# Reading a minibinder interface on phosphoribosylpyrophosphate synthetase

An aspartate stood out on one helix of the target, a charged residue at the rim of a largely hydrophobic patch. The target was phosphoribosylpyrophosphate synthetase from Saprospirales, possibly a single domain of it, and the binder was a helical design of 94 residues. Every structure and outcome described here was predicted by computer, and binding was never measured.

Target sequence: MKLSKYRTMVDALNKLSQKGYKNGFKLRDKFLESLGSGKKYRPEDLCIVEYHRFEGETNPSDMSVVFALRSKNGEKGTVVSSYGTYANMSLISFLDKVKIQDRTAVAGK

Starting binder: SEAERRRELLAFLREQDESLRRLKRKAEAGNPNPSELYLQILLLKHQQEQQMSPEDRADADRRLARMTRDVIGGTRPVADIASDLIDLVQELMQ

Here is the predicted structure of the unmutated complex.
């Protein structure tokens, strides 16, 4: 999708909020819980619409990715994945099971 | 536009190549980061799924799946898996 369209993670989150991705999701056990609705989602209930990667300015070894998610019931939100924690690895494994939105039926490189 | 999409793809791949080379150097220096490597694998997998038919990405899919199993299982050095991913990224930039 998009990798460096936004200068900072804050810029990306603000723009995503304007698109309706207003609340965060948080990994709770094996579900993502919406901090807005309180609903819990399995990977098959979600779709990644877009994502944006950022490298840390203060610590160049820091990387984070903002994922814009949409649920089957139409709820939109974001989740941030970053380096170096146990929760980070579990979140990556969860997101690996989530389908990404197909932007085109024709390959355009 | 199509040209704009191609430029975005190449920018994605170039940035990923740079990040992976840093990750590999850190791993060789005794600071492996398998979480970062797994995230990098996932990002390329998603990029390919968005733009390629299953037939056109079949080779990439097989290689990414193997790298995923290797990083999750801890069966190979992070630096070696990073090298495999760098090879794939470089091939895609061709």
């Amino acid at each position: 999708m998009k990798l460096s369209k936004y200068r900072t993670m804050v810029d990306a989150l603000n723009k995503l909020s304007q698109k309706g991705y207003k609340n965060g999701f948080k990994l709770r056990d094996k579900f993502l819980e919406s901090l807005g609705s309180g609903k819990k989602y399995r990977p098959e209930d979600l779709c990644i619409v877009e994502y944006h990667r950022f490298e840390g300015e203060t610590n160049p070894s820091d990387m984070s990715v903002v994922f814009a998610l949409r649920s089957k019931n139409g709820e939109k939100g974001t989740v941030v994945s970053s380096y170096g924690t146990y929760a980070n690895m579990s979140l990556i494994s969860f997101l690996d099971k989530v389908k990404i939105q197909d932007r085109t039926a024709v390959a355009g490189k | 536009s199509e040209a704009e999409r191609r430029r975005e793809l190449l920018a994605f791949l170039r940035e990923q190549d740079e990040s992976l080379r840093r990750l590999k150097r850190k791993a060789e220096a005794g600071n492996p980061n398998p979480s970062e490597l797994y995230l990098q694998i996932l990002l390329l997998k998603h990029q390919q799924e968005q733009q390629m038919s299953p037939e056109d990405r079949a080779d990439a899919d097989r290689r990414l799946a193997r790298m995923t199993r290797d990083v999750i299982g801890g069966t190979r050095p992070v630096a070696d898996i990073a090298s495999d991913l760098i090879d794939l990224v470089q091939e895609l930039m061709q």

The binder's second helix lay across the patch and met that aspartate, Asp96, with Tyr38, Leu42 and Lys45. Its first helix added salt bridges to target Arg53 and Glu55. At each step a script mutated the incumbent, the best design so far, and the result was compared with it.

## The second helix and the target's strands

Step 1 was L43G. Binder Leu43 rested against target Tyr51 and Val65, with a backbone hydrogen bond to Tyr51. Computed binding went down sharply, and the variant could not be placed reliably on the target. Glycine removes a hydrophobic side chain and also makes a helix more flexible, so either effect could have been responsible.

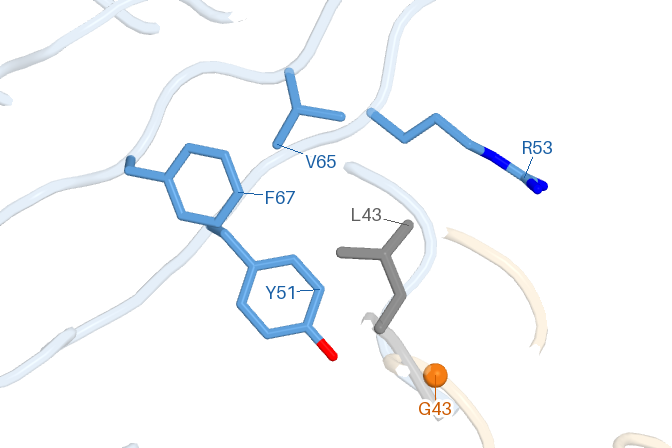
L43G beside target Tyr51, Arg53, Val65 and Phe67, with the old side chain in gray, the new residue in orange and target residues in blue. Throughout, dashed lines are the polar contacts of just the one model drawn; the text goes by what most predictions agree on, which may be fewer bonds.

Step 2 tried L39F+Q50E. Binder Leu39 sat among target Val65, Tyr83 and Ile92, while Gln50 lay against target Ile100 and Arg103. The pair scored far below the incumbent and gave no dependable binding geometry. The phenyl ring may have crowded the patch, or the new charge may have been unwelcome, but this step could not separate the two.

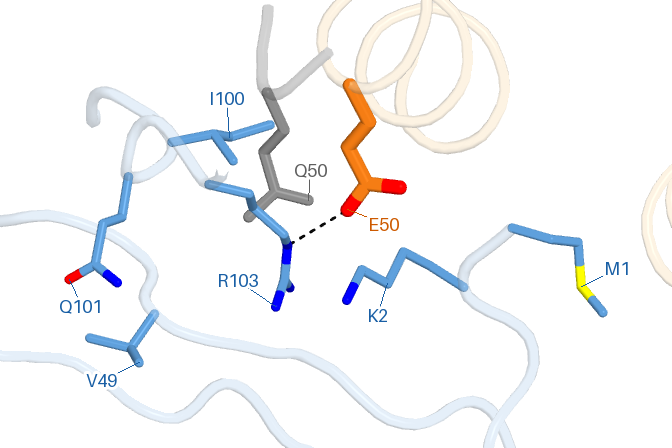
Q50E with nearby target residues, including Ile100, Gln101 and Arg103.

In step 3, E49Y replaced a binder glutamate that only grazed target Ile100. The modelled interaction got stronger, and the variant became the incumbent. Tyr49 lay on Ile100 and hydrogen-bonded to target Asp102, which suggested that a ring with a polar tip suited this mixed surface. Elsewhere, binder Glu8 gained a salt bridge to target Arg103 and binder Leu39 reached target Phe67, although Leu43 lost its backbone hydrogen bond.

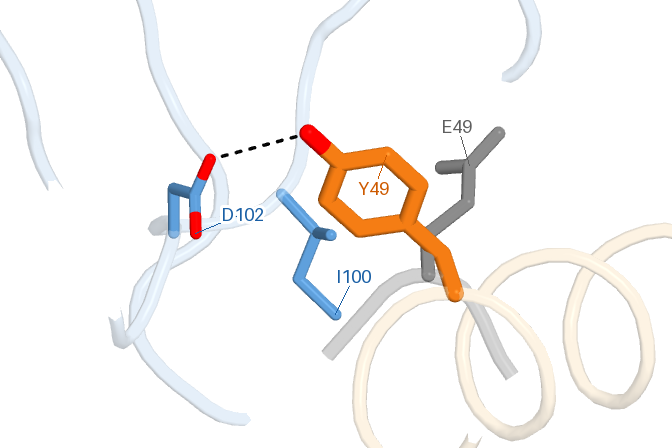
E49Y next to target Ile100 and Asp102.

## Around target Met89 and Ile92

Step 4, S35A, altered a binder serine that leaned on target Met89. It was predicted to stabilize the complex and was carried forward with E49Y. Ala35 kept the same partner, so the contacts alone did not explain the gain. Alanine favors helices more than serine does, and it was plausibly a better neighbor for a nonpolar methionine.

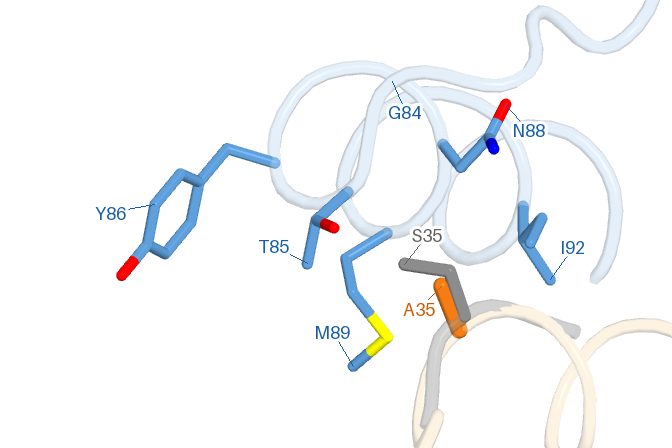
S35A among target residues including Tyr86, Asn88, Met89 and Ile92.

Step 5 introduced L39E where the binder's leucine now touched target Met63, Val65, Phe67 and Ile92. The mutation was computed to be highly unfavorable, and no trustworthy pose emerged. A carboxylate buried among those side chains would give up its water with no positive charge to compensate, which was the likely cost.

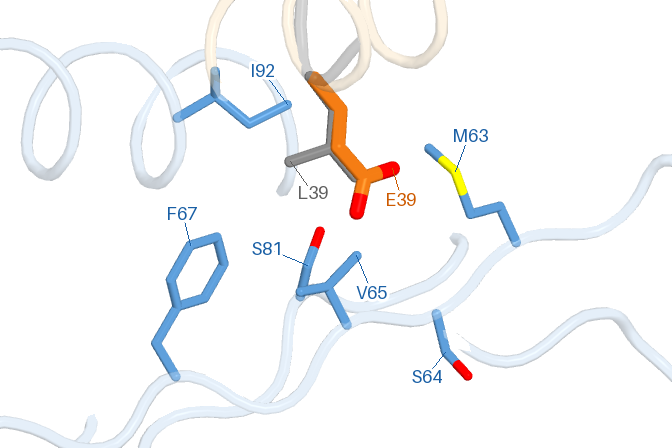
L39E, overlaid on the earlier design's pose, with target Met63, Val65, Phe67 and Ile92.

## The first helix and the target's loops

Step 6 combined R22D+K26M. Binder Arg22 formed a salt bridge with target Glu55, and binder Lys26 hydrogen-bonded to target Ser61. The modelled interaction became much weaker, leaving the binder's position uncertain. Aspartate would face Glu55 with a like charge, and methionine could not donate lysine's hydrogen bond; either might have mattered.

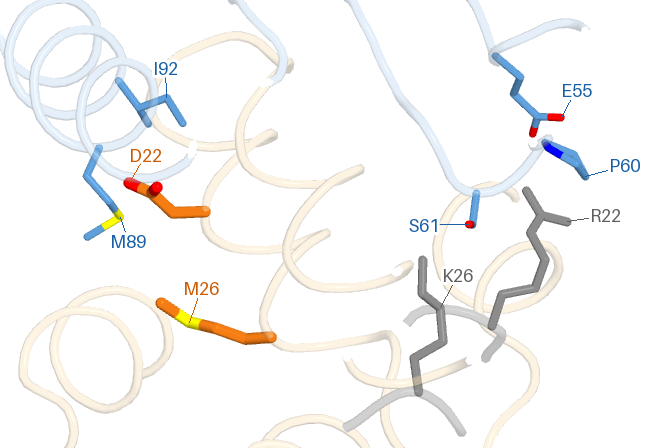
R22D+K26M, overlaid on the earlier design's pose, with target residues including Glu55, Pro60 and Ser61.

Step 7 was E36W+Q50E. Binder Glu36 just brushed target Ser61 and Met63, while Gln50 touched target Ile100 and hydrogen-bonded to the backbone of Gln101. Computed binding fell steeply. Trp36 settled against target Arg53, Met63 and Tyr83, but the binder shifted and Glu50 held no lasting contact. Binder Lys26, Leu39 and Leu43 lost target Ser61, Ile92 and Val65, respectively. The bulky indole may have displaced the helix, though Q50E had now appeared in two unfavorable pairs and was also a suspect.

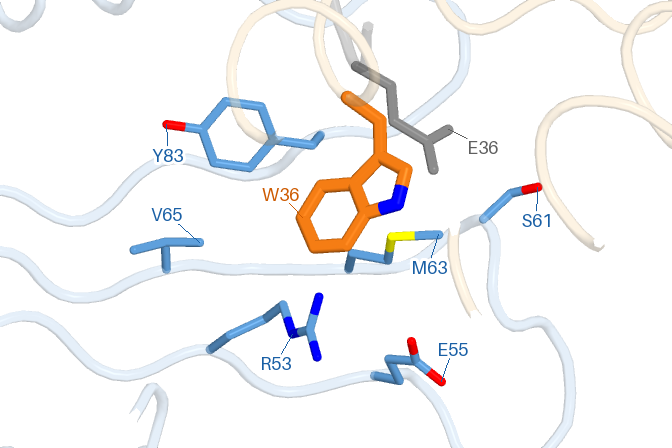
E36W with target residues including Arg53, Ser61, Met63 and Tyr83.

Step 8, E18P, changed a glutamate in the binder's first helix that had no consistent partner on the target. The variant scored far below the incumbent. Pro18 had no partner either, so the cause probably lay within the binder. Proline lacks the amide hydrogen that a helix needs, and it could have distorted the segment carrying Glu15 and Arg22.

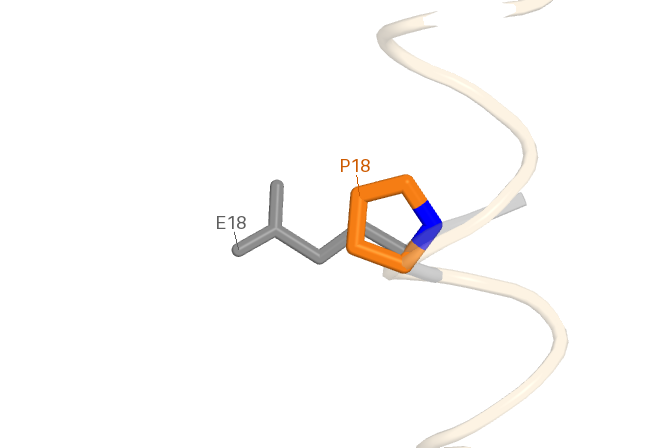
E18P, with the old binder overlaid on the new pose and no target residue near enough to draw.

## Along the target helix

Step 9 paired Y38F+Q40W. Binder Tyr38 stretched across target Met89, Ile92, Ser93 and Asp96 and hydrogen-bonded to the aspartate. Binder Gln40 touched target Met63 and hydrogen-bonded to Arg53. Together the mutations were predicted to destabilize the complex severely, and no reliable arrangement was found. The missing hydroxyl and the exchange of a slender amide for an indole were both plausible causes.

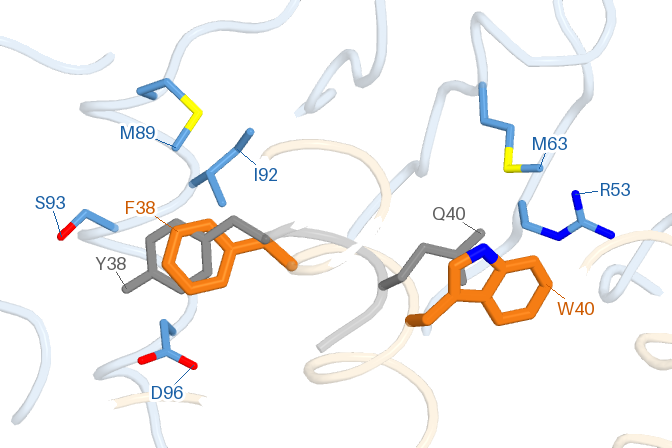
Y38F+Q40W with target Arg53, Met63, Met89, Ile92, Ser93 and Asp96.

Step 10 made Y38Q alone, replacing the same ring along the target helix. Computed binding went far down. Gln38 touched target Ile92 and hydrogen-bonded to Ser93, but no longer engaged Met89 or Asp96, and binder Leu42 also lost Asp96. This incumbent appeared to depend on the tyrosine for its hold around the aspartate.

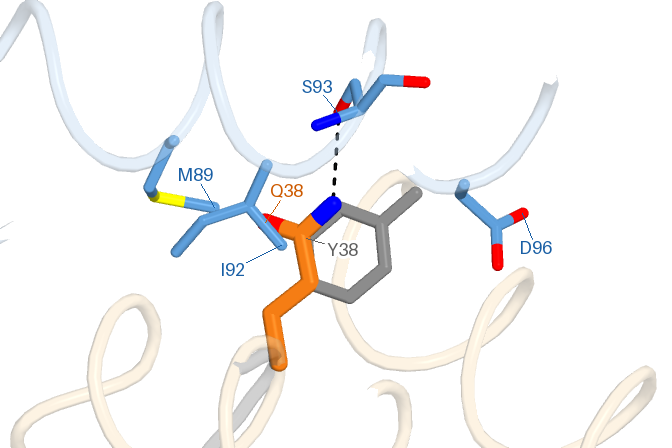
Y38Q facing target Met89, Ile92, Ser93 and Asp96.

In step 11, Q16R+A35V changed binder Gln16, which skimmed target Arg53, and binder Ala35, which rested on target Met89. The combination was computed to be strongly unfavorable and yielded no convincing pose. Arginine might have repelled Arg53, or the branched valine might have fitted poorly where alanine had sat.

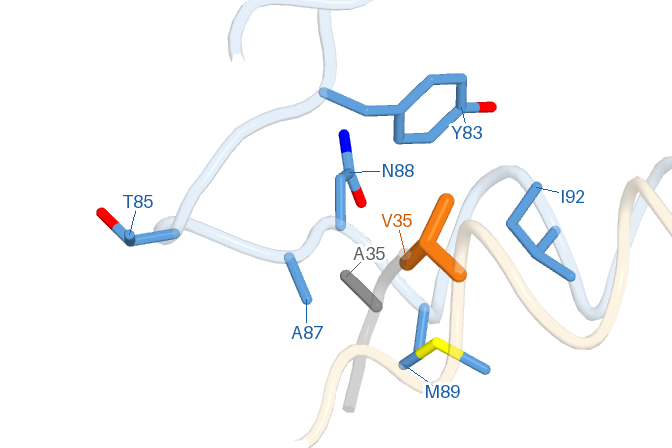
A35V near target Tyr83, Thr85, Ala87, Asn88, Met89 and Ile92.

Step 12 was I72V, at a position in the binder's third helix with no persistent target contact. Computed binding was essentially unchanged, and the incumbent stayed. Val72 only grazed target Met89, consistent with a conservative change at the periphery.

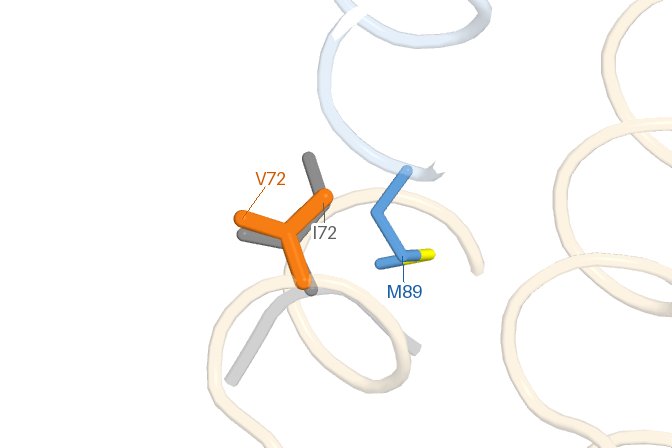
I72V and target Met89.

## Target Asp96 and the neighboring patch

Step 13 brought L42V+H46K. Binder Leu42 contacted target Phe67, Leu95 and Asp96, and binder His46 lay against target Ile48, Tyr51 and Ile100. Computed binding went up, and both mutations joined the incumbent. Val42 touched only Asp96. Lys46 ran alongside target Ile48, Asp96 and Ile100 and hydrogen-bonded to the backbone of Leu95, Asp96 and Val98, while binder Lys26 lost its bond to target Ser61.

Carbonyl oxygens at the end of a helix often lack partners, and lysine's ammonium group can cap them. That was a plausible contribution here, but the gain belonged to the pair.

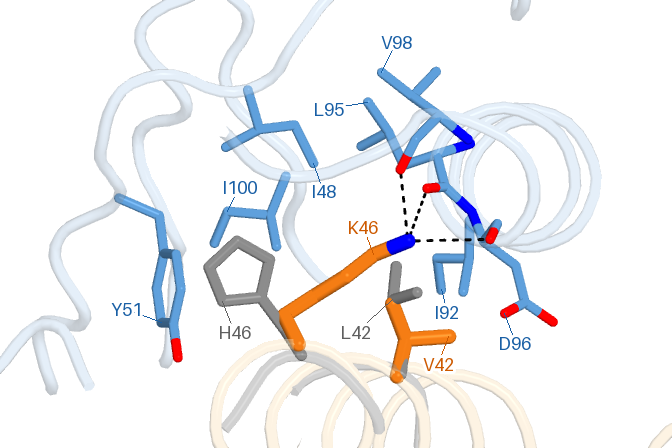
L42V+H46K with target residues including Ile48, Leu95, Asp96, Val98 and Ile100.

Step 14 applied L39E to the new incumbent, whose Leu39 nestled among target Val65, Phe67, Ser81, Tyr83 and Ile92. The modelled interaction again weakened greatly, with no well-defined pose. The new hydrogen bonds farther along the helix apparently could not offset a charge in the hydrophobic center.

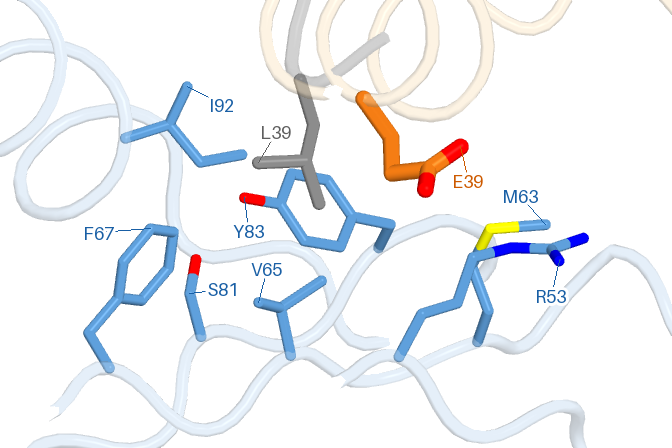
L39E amid target residues including Val65, Phe67, Ser81, Tyr83 and Ile92.

Step 15, V42L, restored leucine where the binder's valine touched only target Asp96. It scored below the incumbent, so valine remained. Leu42 reached target Phe67, Ile92, Leu95 and Asp96, yet the wider contact brought no benefit. This isolated a preference for valine when Lys46 was present. The contacts did not explain it, although a smaller neighbor might have let the lysine seat better.

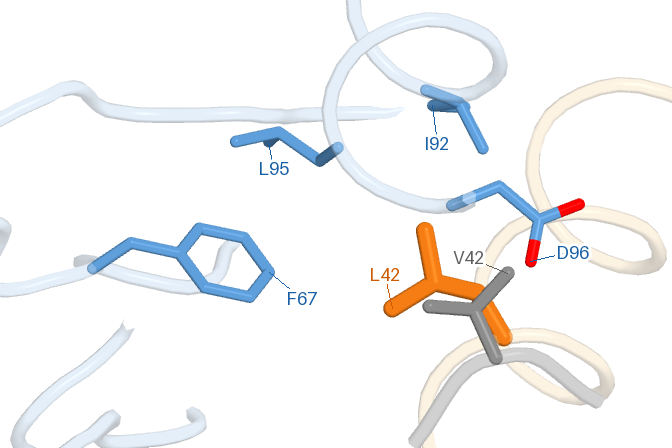
V42L against target Phe67, Ile92, Leu95 and Asp96.

Step 16 joined Y38Q+L39E, replacing the binder tyrosine that spanned target Met89 to Asp96 and the leucine in the central patch. The pair was predicted to destabilize the complex greatly. Gln38 kept target Met89 and Ile92, Glu39 kept only target Val65 and Tyr83, and binder Arg5 picked up target Thr104. Given its results alone, the glutamate was probably enough to account for the loss.

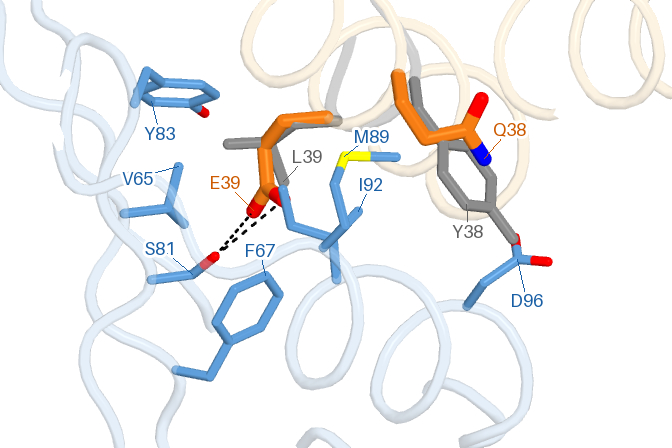
Y38Q+L39E with target residues including Val65, Phe67, Tyr83, Met89, Ile92 and Asp96.

Step 17 tested Y38Q by itself, removing the ring and its hydrogen bond to target Asp96. This time the variant scored about level with the incumbent, which was retained. Gln38 touched target Met89 and Ile92 and hydrogen-bonded to Ser93, while binder Gln50 lost target Arg103. The contrast with step 10 suggested that L42V+H46K had made the tyrosine less necessary, perhaps by supplying another hold near Asp96.

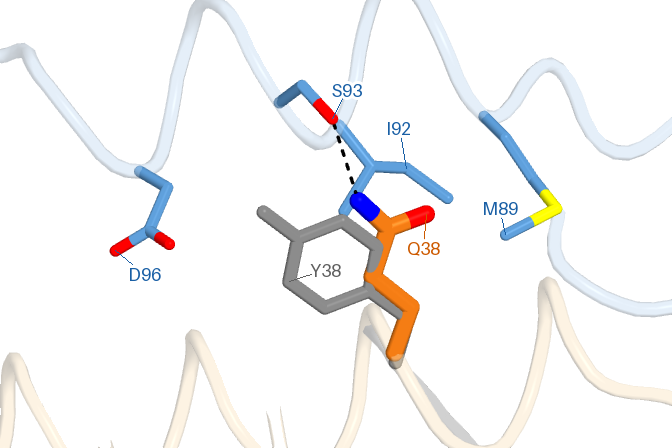
Y38Q alongside target Met89, Ile92, Ser93 and Asp96.

## The whole interface

The best design was the incumbent from step 13, carrying S35A+L42V+H46K+E49Y. It scored far above the starting binder, and its interface was predicted with confidence.

Final binder: SEAERRRELLAFLREQDESLRRLKRKAEAGNPNPAELYLQIVLLKKQQYQQMSPEDRADADRRLARMTRDVIGGTRPVADIASDLIDLVQELMQ

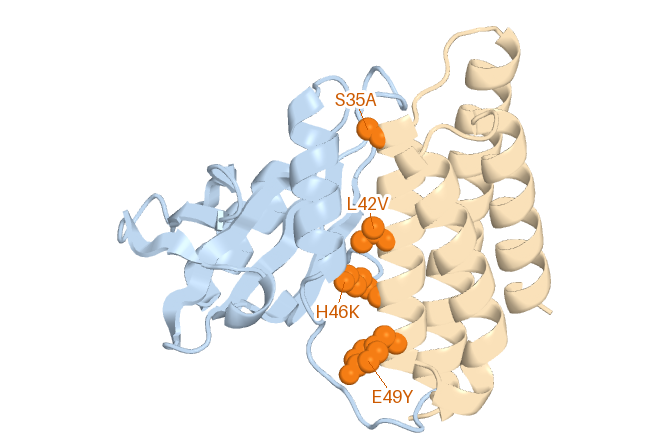
The final complex, with the target in pale blue, the binder in pale orange and side chains that differ from the start as orange spheres.

The predictions favored a binder whose second helix placed leucines at 39 and 43 over target Val65 and Phe67. Around that center they favored a small alanine at 35 against target Met89, valine at 42 paired with a lysine at 46 that reached the target backbone near Asp96, and tyrosine at 49 over target Ile100 and Asp102. Tyrosine at 38 was the safer choice, since glutamine matched it only after Val42 and Lys46 had arrived. At the rim, binder Glu8, Glu15, Arg22 and Lys45 made modelled salt bridges with target Arg103, Arg53, Glu55 and Asp96, respectively.

The predictions most clearly disfavored glutamate at binder position 39, glycine at 43 and proline at 18. Large aromatics at 36, 39 or 40, acids at 22 or 50, and valine at 35 also warranted caution, although each was seen only alongside a second mutation.